The target is a desulfoferrodoxin ferrous iron-binding domain-containing protein from unclassified Bacillota.

Target sequence: MYFYTTKENKKILLISSELVNDSNLVLLNANTNDAAIEKHVPVVTIDGNKVNVFVGEVVHPMLEEHLISHIILETNKEVKIVKLTHNDEPKAEFILNDEKPIAVYEYCSLHSLWKKEINE

Starting minibinder sequence: MITYLDDFDITVTVKEDEAIITDKDGNEIPVEIDDNKLELVLKDGDDEIDFNFIYKDGDWVLHVKIV

Predicted structure:
Amino acid sequence: MYFYTTKENKKILLISSELVNDSNLVLLNANTNDAAIEKHVPVVTIDGNKVNVFVGEVVHPMLEEHLISHIILETNKEVKIVKLTHNDEPKAEFILNDEKPIAVYEYCSLHSLWKKEINE
Amino acid sequence: MITYLDDFDITVTVKEDEAIITDKDGNEIPVEIDDNKLELVLKDGDDEIDFNFIYKDGDWVLHVKIV
Repeated sequence: MYFYTTKENKKILLISSELVNDSNLVLLNANTNDAAIEKHVPVVTIDGNKVNVFVGEVVHPMLEEHLISHIILETNKEVKIVKLTHNDEPKAEFILNDEKPIAVYEYCSLHSLWKKEINE
Repeated sequence: MITYLDDFDITVTVKEDEAIITDKDGNEIPVEIDDNKLELVLKDGDDEIDFNFIYKDGDWVLHVKIV
């Protein structure tokens, strides 16, 4: 999955299954920011058909100016998205419907995109 | 090509001869592709964003313009 912002702001505009080559878009590279890995890499727990996500091993703050705004599950069938506000906890639950989980992403308003691959 | 448009909570799925818009509730709306193109002009507050999906040489290309 490919995540893009505009050049003008750090707000996610689109998420695509294929690479988009457009001069108005900035491709986000997961796990490349210098911020704390333990607060940003999603912790993923699978229980039957439930995927529970918590960001991260050490809880990330949820403030208007610094929050986890998105938690995203990529499966072999679709992309499932949970949007969060500063009044929410940095967690999400997804339900799998005859699909295989591939990766979980989170977007931090200050520290950009982070990814956890799901290997079996 | 599957593209989620974040501000609009829709997913655009384009194939060689068909396109589908899926909303946040899972409702699917078939959309016609005209001349290997699909253009969506969507409003985000006072701004308009033009999403142009073009089928070219066996691939879909997306162009984005903020109006």

All structures and outcomes here are a structural model's predictions, plausible but unverified by experiment.

## Variant 1: T3->D

Binder T3, in the first strand, rests against target L14. Computationally, the binder carrying T3->D binds far less favorably than the reference (the best design so far, here the starting one). The model cannot place it reliably, probably because a charged carboxylate suits a leucine neighbor poorly.

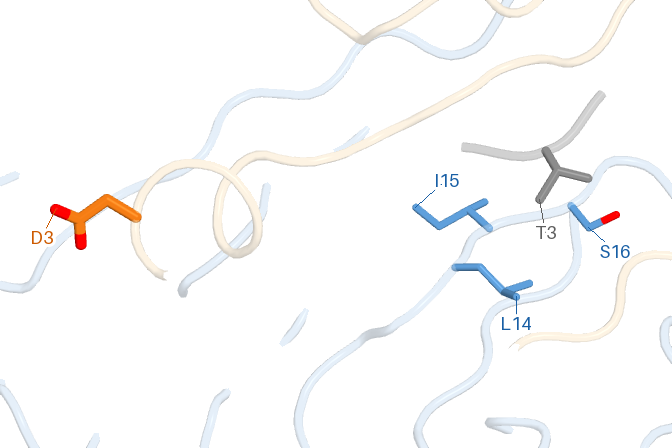
T3->D, overlaid on the reference pose near target L14, I15 and S16, with the old side chain gray, the new one orange and target residues blue. Here and below, any dashes link polar atoms that lie close in one sampled model; the text goes by what most predictions agree on, which may be fewer bonds.

## Variant 2: I49->R and K65->V

Binder I49, in strand 6, grazes target L13, and binder K65, in strand 7, grazes target N24. The takeaway for this pair: predicted binding holds steady, and the reference stays. R49 packs against L13, while V65 makes no lasting contact. Both positions may be peripheral, or the effects may cancel.

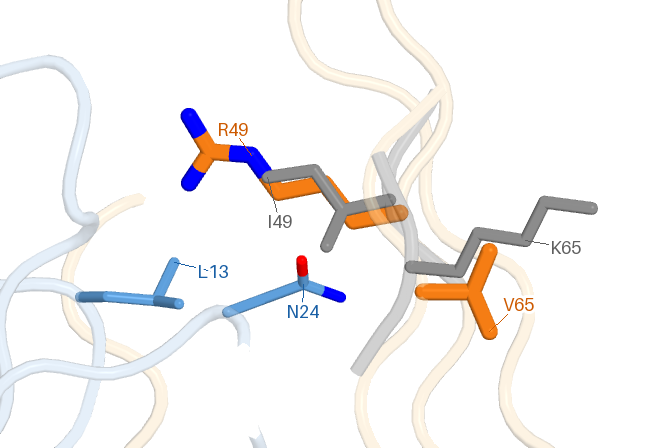
I49->R and K65->V with target L13 and N24.

## Variant 3: Y4->A and D44->E

Binder Y4 pairs its backbone with target I15, packs against I15 and I81, and hydrogen-bonds to K83. Binder D44, in strand 5, has no lasting target contact. This variant is dropped, with far worse predicted binding. No dependable complex emerges. Losing the ring that covers two isoleucines is the likelier cause, though the mutations are not separated.

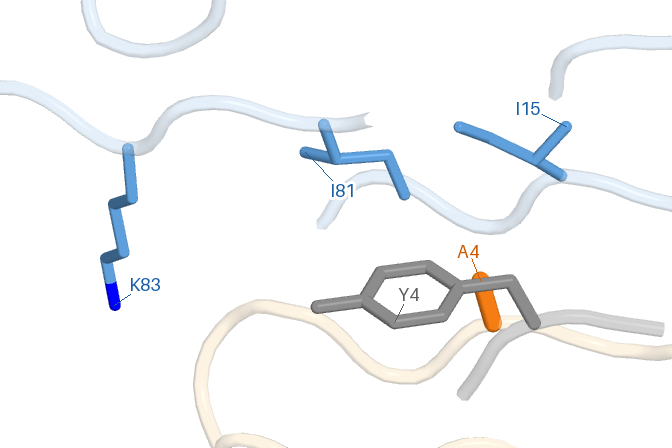
Y4->A with target I15, I81 and K83.

## Variant 4: M1->Y

The binder's N-terminal M1 only brushes target S16, S17, E18 and V20. Computationally, M1->Y compares very unfavorably with the reference and is discarded. Its placement is uncertain, and such light original contacts do not explain so large a loss.

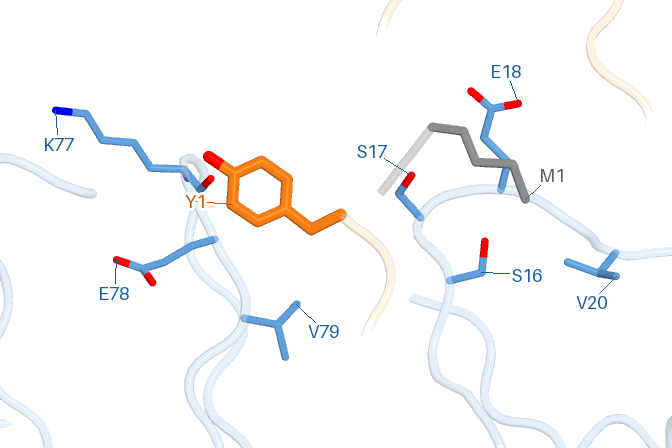
M1->Y, overlaid on the reference pose near target S16, S17, E18 and V20.

## Variant 5: L62->V

Binder L62, in strand 7, packs against target V20. The takeaway for L62->V: predicted binding deteriorates sharply, so leucine stays. The model settles on no arrangement. Valine is also hydrophobic, but it is shorter and may not reach V20.

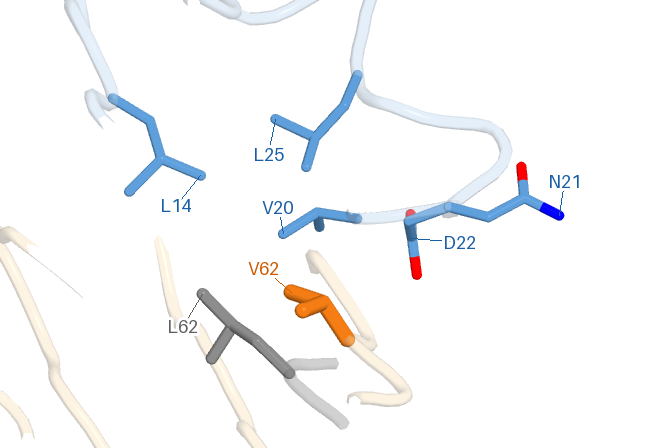
L62->V with target L14, V20, D22 and L25.

## Variant 6: L62->Q and V64->F

Binder L62 meets target V20, while nearby binder V64 packs against target L25 and hydrogen-bonds through its backbone to D22 and N24. This variant is dropped, as it is predicted to bind worse. It docks without confidence. Glutamine's polarity, phenylalanine's bulk or both could be responsible.

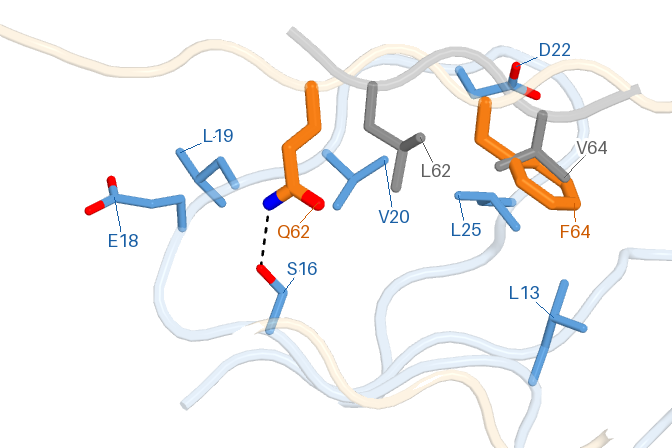
L62->Q and V64->F with target L13, V20, D22 and L25.

## Variant 7: D9->W

Binder D9, in strand 2, forms a salt bridge with target K83. Computationally, the binder carrying D9->W binds far less favorably, and the reference stands. No reliable complex is found. Tryptophan removes the complementary charge and adds a large ring, and either may hurt.

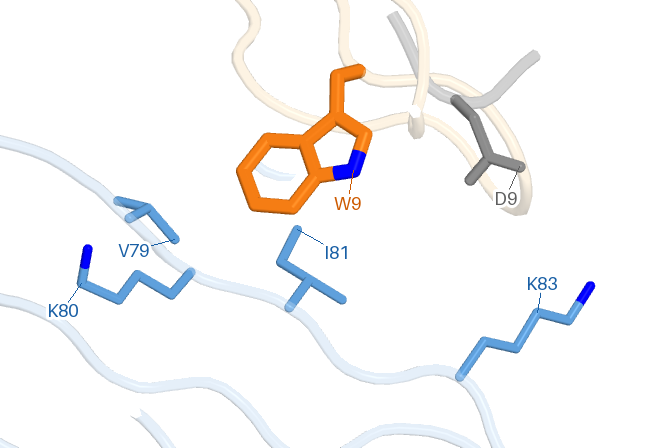
D9->W with target V79, K80, I81 and K83.

## Variant 8: V64->F

Binder V64, which touches target D22, N24 and L25, now changes alone. The takeaway: predicted binding deteriorates, so valine stays. The docking is again uncertain, showing that this mutation is harmful even with binder L62 intact. The ring may be too large to fit beside L25 while the backbone keeps its hydrogen bonds.

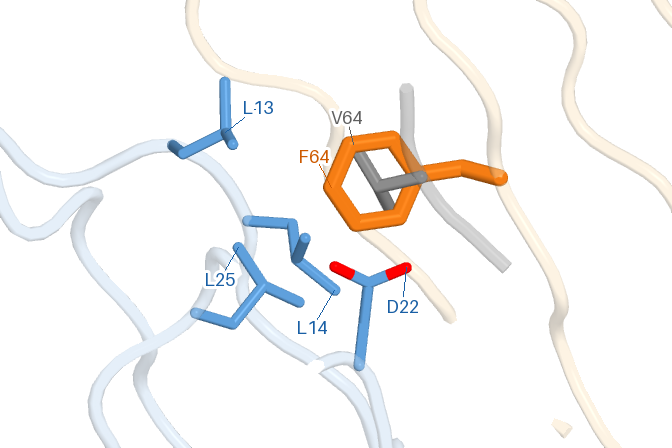
V64->F with target L13, L14, D22 and L25.

## Variant 9: M1->R

Binder M1 lies loosely along target S16, S17, E18 and V20. The M1->R variant is dropped for worse predicted binding, though the loss is smaller than with tyrosine. The model cannot place it securely, so a positive charge near the acidic E18 appears insufficient to replace methionine.

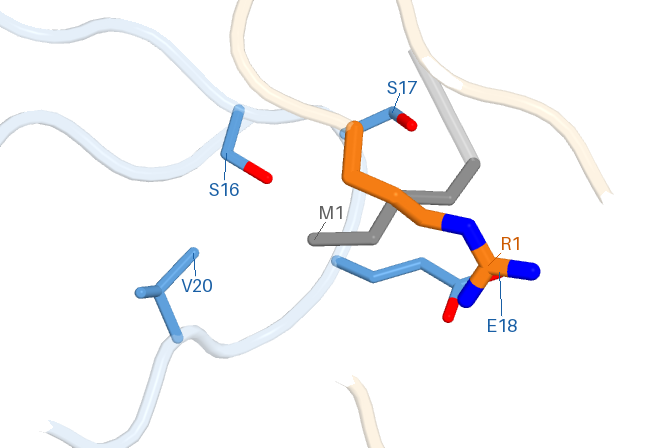
M1->R with target S16, S17, E18 and V20.

## Variant 10: I2->H and T3->V

Binder I2 makes backbone hydrogen bonds with target S17, and binder T3 packs against target L14. Computationally, this pair binds more favorably and becomes the reference. H2 keeps the hydrogen bonds and adds packing on S17, while V3 touches both L14 and S16. Valine resembles threonine in shape but is nonpolar and favors strands, which may help, although neither mutation is tested alone.

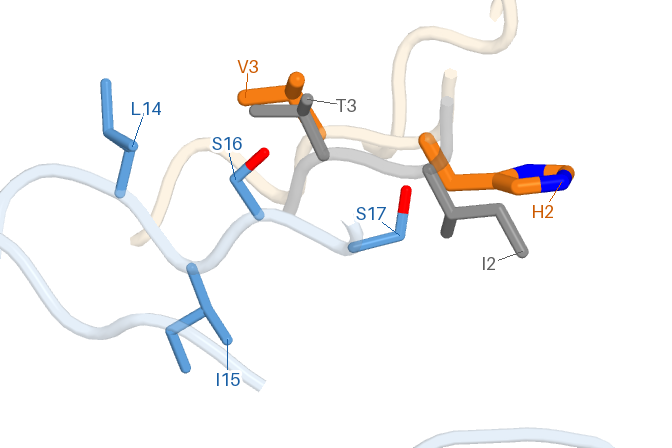
I2->H and T3->V with target L14, I15, S16 and S17.

## Variant 11: D6->L and D44->E

Binder D6, in the loop after strand 1, pairs its backbone with target L13, touches I12, and makes polar contacts with H70 and K83, including a salt bridge to the latter. Binder D44 has no steady partner. The takeaway: predicted binding improves, and both mutations carry forward.

L6 nestles among target L13, L14, I15, H70, I72 and I81. Binder E44 and D7 now form salt bridges with K83, which loses its bonds to binder Y4 and D9. Binder Y4 gains target V79, while binder V3 leaves L14. Leucine plausibly fills a hydrophobic patch while other acids satisfy the lysine, but the credit cannot be divided.

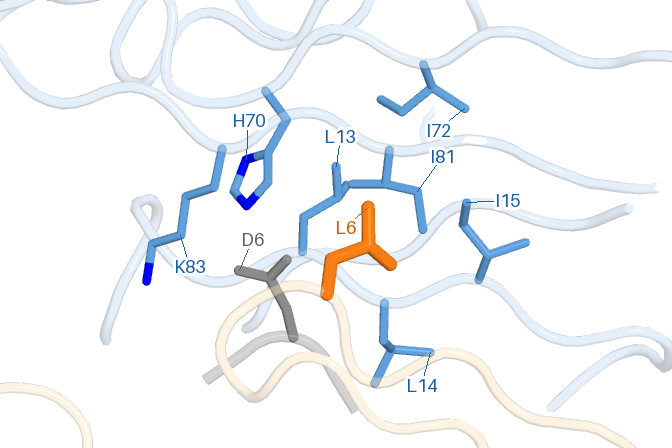
D6->L with target L13, L14, I15, H70, I72, I81 and K83.

## Variant 12: L5->Y and D7->G

Binder L5 grazes target L13 and L14. Binder D7 hydrogen-bonds to target H70 and the L13 backbone, and bridges to K83. This variant is dropped, with worse predicted binding. The binder shifts: Y5 pairs with target I15 and packs against H70 and I81, G7 pairs with L13, and V3 replaces H2 opposite S17. The strand seems to slip by one residue, which, along with the lost aspartate contacts, may explain the decline.

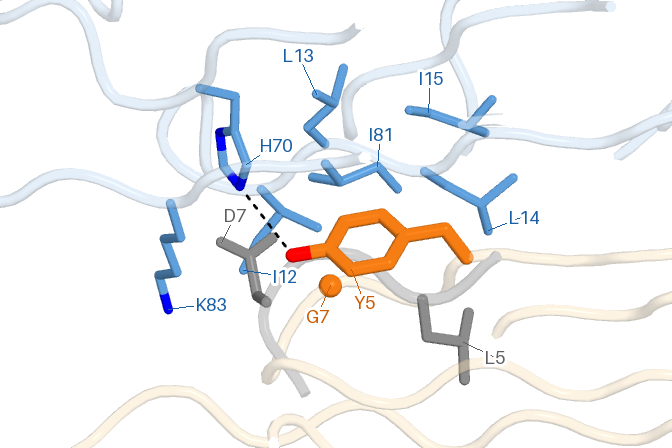
L5->Y and D7->G with target L13, I15, H70, I81 and K83.

## Variant 13: M1->Q and L62->F

In the current reference, binder M1 packs against target E18, and binder L62 against target V20. Computationally, this pair binds less favorably and is set aside. Q1 keeps E18 and hydrogen-bonds to S16, and F62 spreads over L14, V20 and L25. However, binder V3 loses target S16, and binder V64 loses its hydrogen bond to target D22. The new side chains may gain contacts by displacing their neighbors.

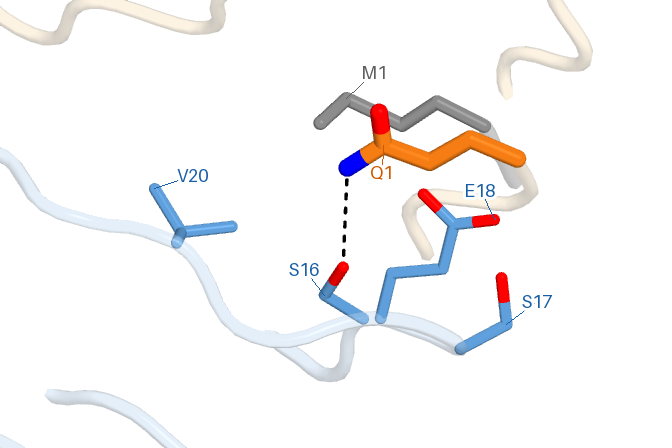
M1->Q with target S16, S17, E18 and V20.

## Variant 14: L6->F and I49->N

Binder L6 occupies the patch around target I15, I72 and I81, and binder I49 now packs against target I12. The takeaway: predicted binding deteriorates sharply, and neither mutation is kept. No trustworthy complex forms. Phenylalanine may overfill the patch, asparagine may pack poorly on I12, or both.

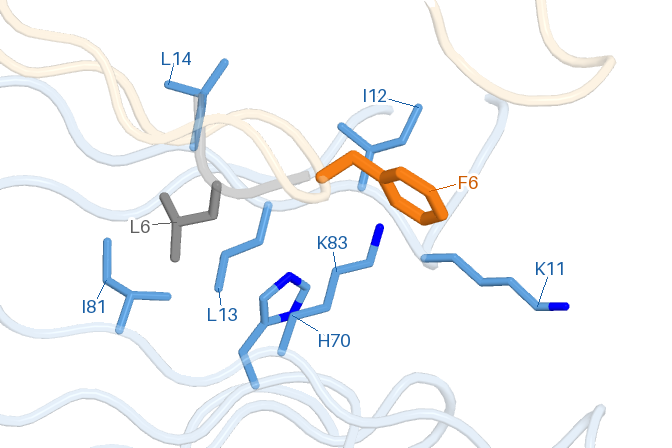
L6->F, overlaid on the reference pose near target L13, L14, H70 and I81.

## Variant 15: V3->F

Binder V3 rests against target S16. The V3->F variant is dropped because its predicted binding is worse. F3 touches target L14, S16 and V20, so lost contact is not the explanation. A compact side chain may simply let the paired strands sit better.

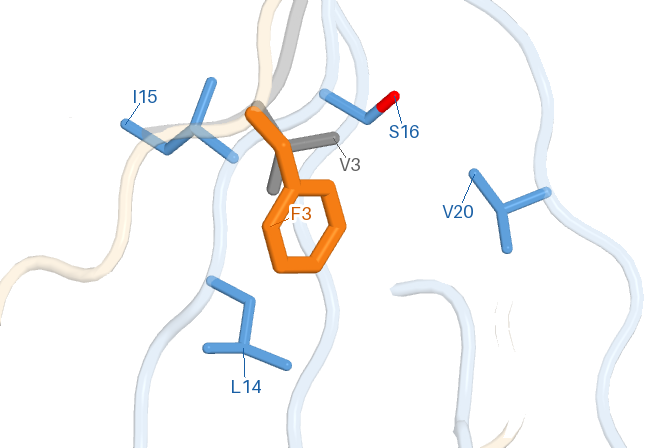
V3->F with target L14, I15, S16 and V20.

## Variant 16: D7->N

Binder D7 bonds to target H70, K83 and the L13 backbone. Computationally, D7->N binds more favorably and becomes the reference. N7 hydrogen-bonds to the backbones of target K11 and L13, packs against I12 and keeps a backbone bond to K83. Binder D9 regains the K83 salt bridge, and the backbone of binder L6 bonds to H70. Unlike aspartate, asparagine's side chain can donate hydrogen bonds, which probably suits the target's exposed backbone.

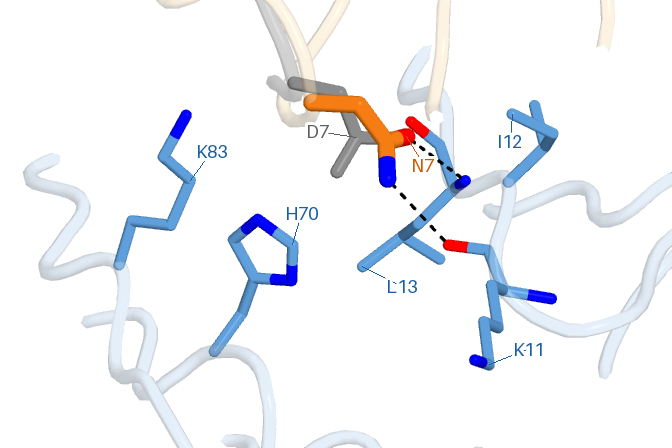
D7->N with target K11, I12, L13, H70 and K83.

## Variant 17: H2->K

Binder H2 holds target S17 through backbone hydrogen bonds. The takeaway for H2->K: predicted binding improves, and lysine is kept. K2 makes the same bonds, and binder M1 packs against target E18. Attraction to that nearby acid could contribute, but no salt bridge appears, so the contacts leave the gain largely unexplained.

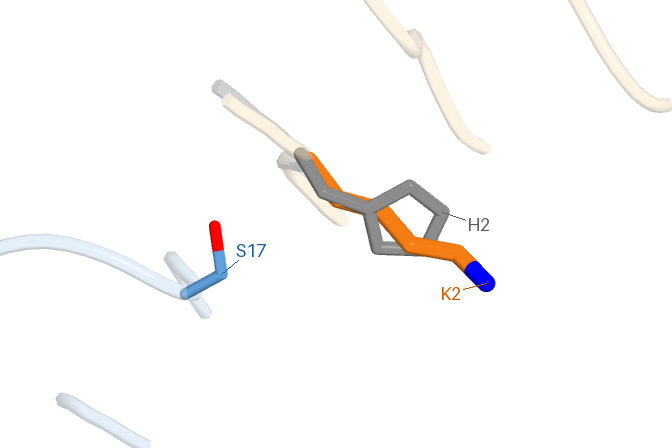
H2->K with target S17.

## What the predictions favor

Variant 17 is the best design overall, carrying I2->K, T3->V, D6->L, D7->N and D44->E. Its interface is modelled with confidence, and its predicted binding is far better than the starting design's.

Final sequence: MKVYLLNFDITVTVKEDEAIITDKDGNEIPVEIDDNKLELVLKEGDDEIDFNFIYKDGDWVLHVKIV

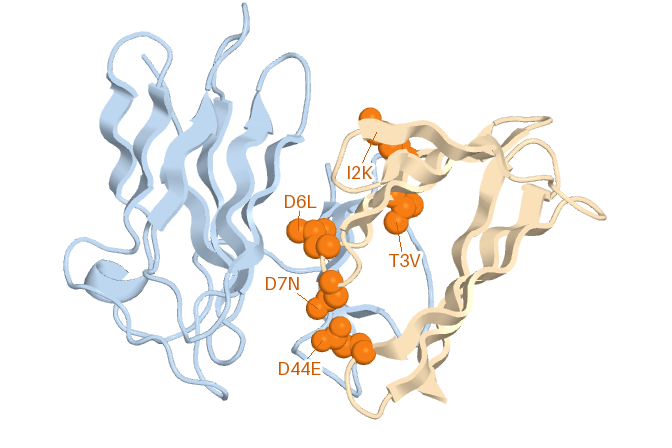
The final complex, with the target pale blue, the binder pale orange and side chains changed from the start as orange spheres.

The predictions favor a binder whose first strand and following loop pair with target L13, I15 and S17 through the backbones of positions 6, 4 and 2. Along this stretch they prefer methionine at 1, lysine at 2 and a compact, uncharged residue at 3. Binder Y4 and L6 cover the hydrophobic surface around target I15, I72, V79 and I81. Asparagine at 7 bonds to the target backbone, and an acid at 9 answers target K83. In strand 7, binder L62 and V64 supply closely fitted aliphatic contacts with target V20 and L25.

The model disfavors a negative charge at binder position 3, a shorter side chain at 62, and aromatic rings at 1, 3, 9 and 64. Paired mutations also caution against shrinking Y4, enlarging L6 or shifting the strand pairing. Extra contacts from larger side chains are a poor guide here, and the predictions favor residues that fit while preserving the backbone hydrogen bonds.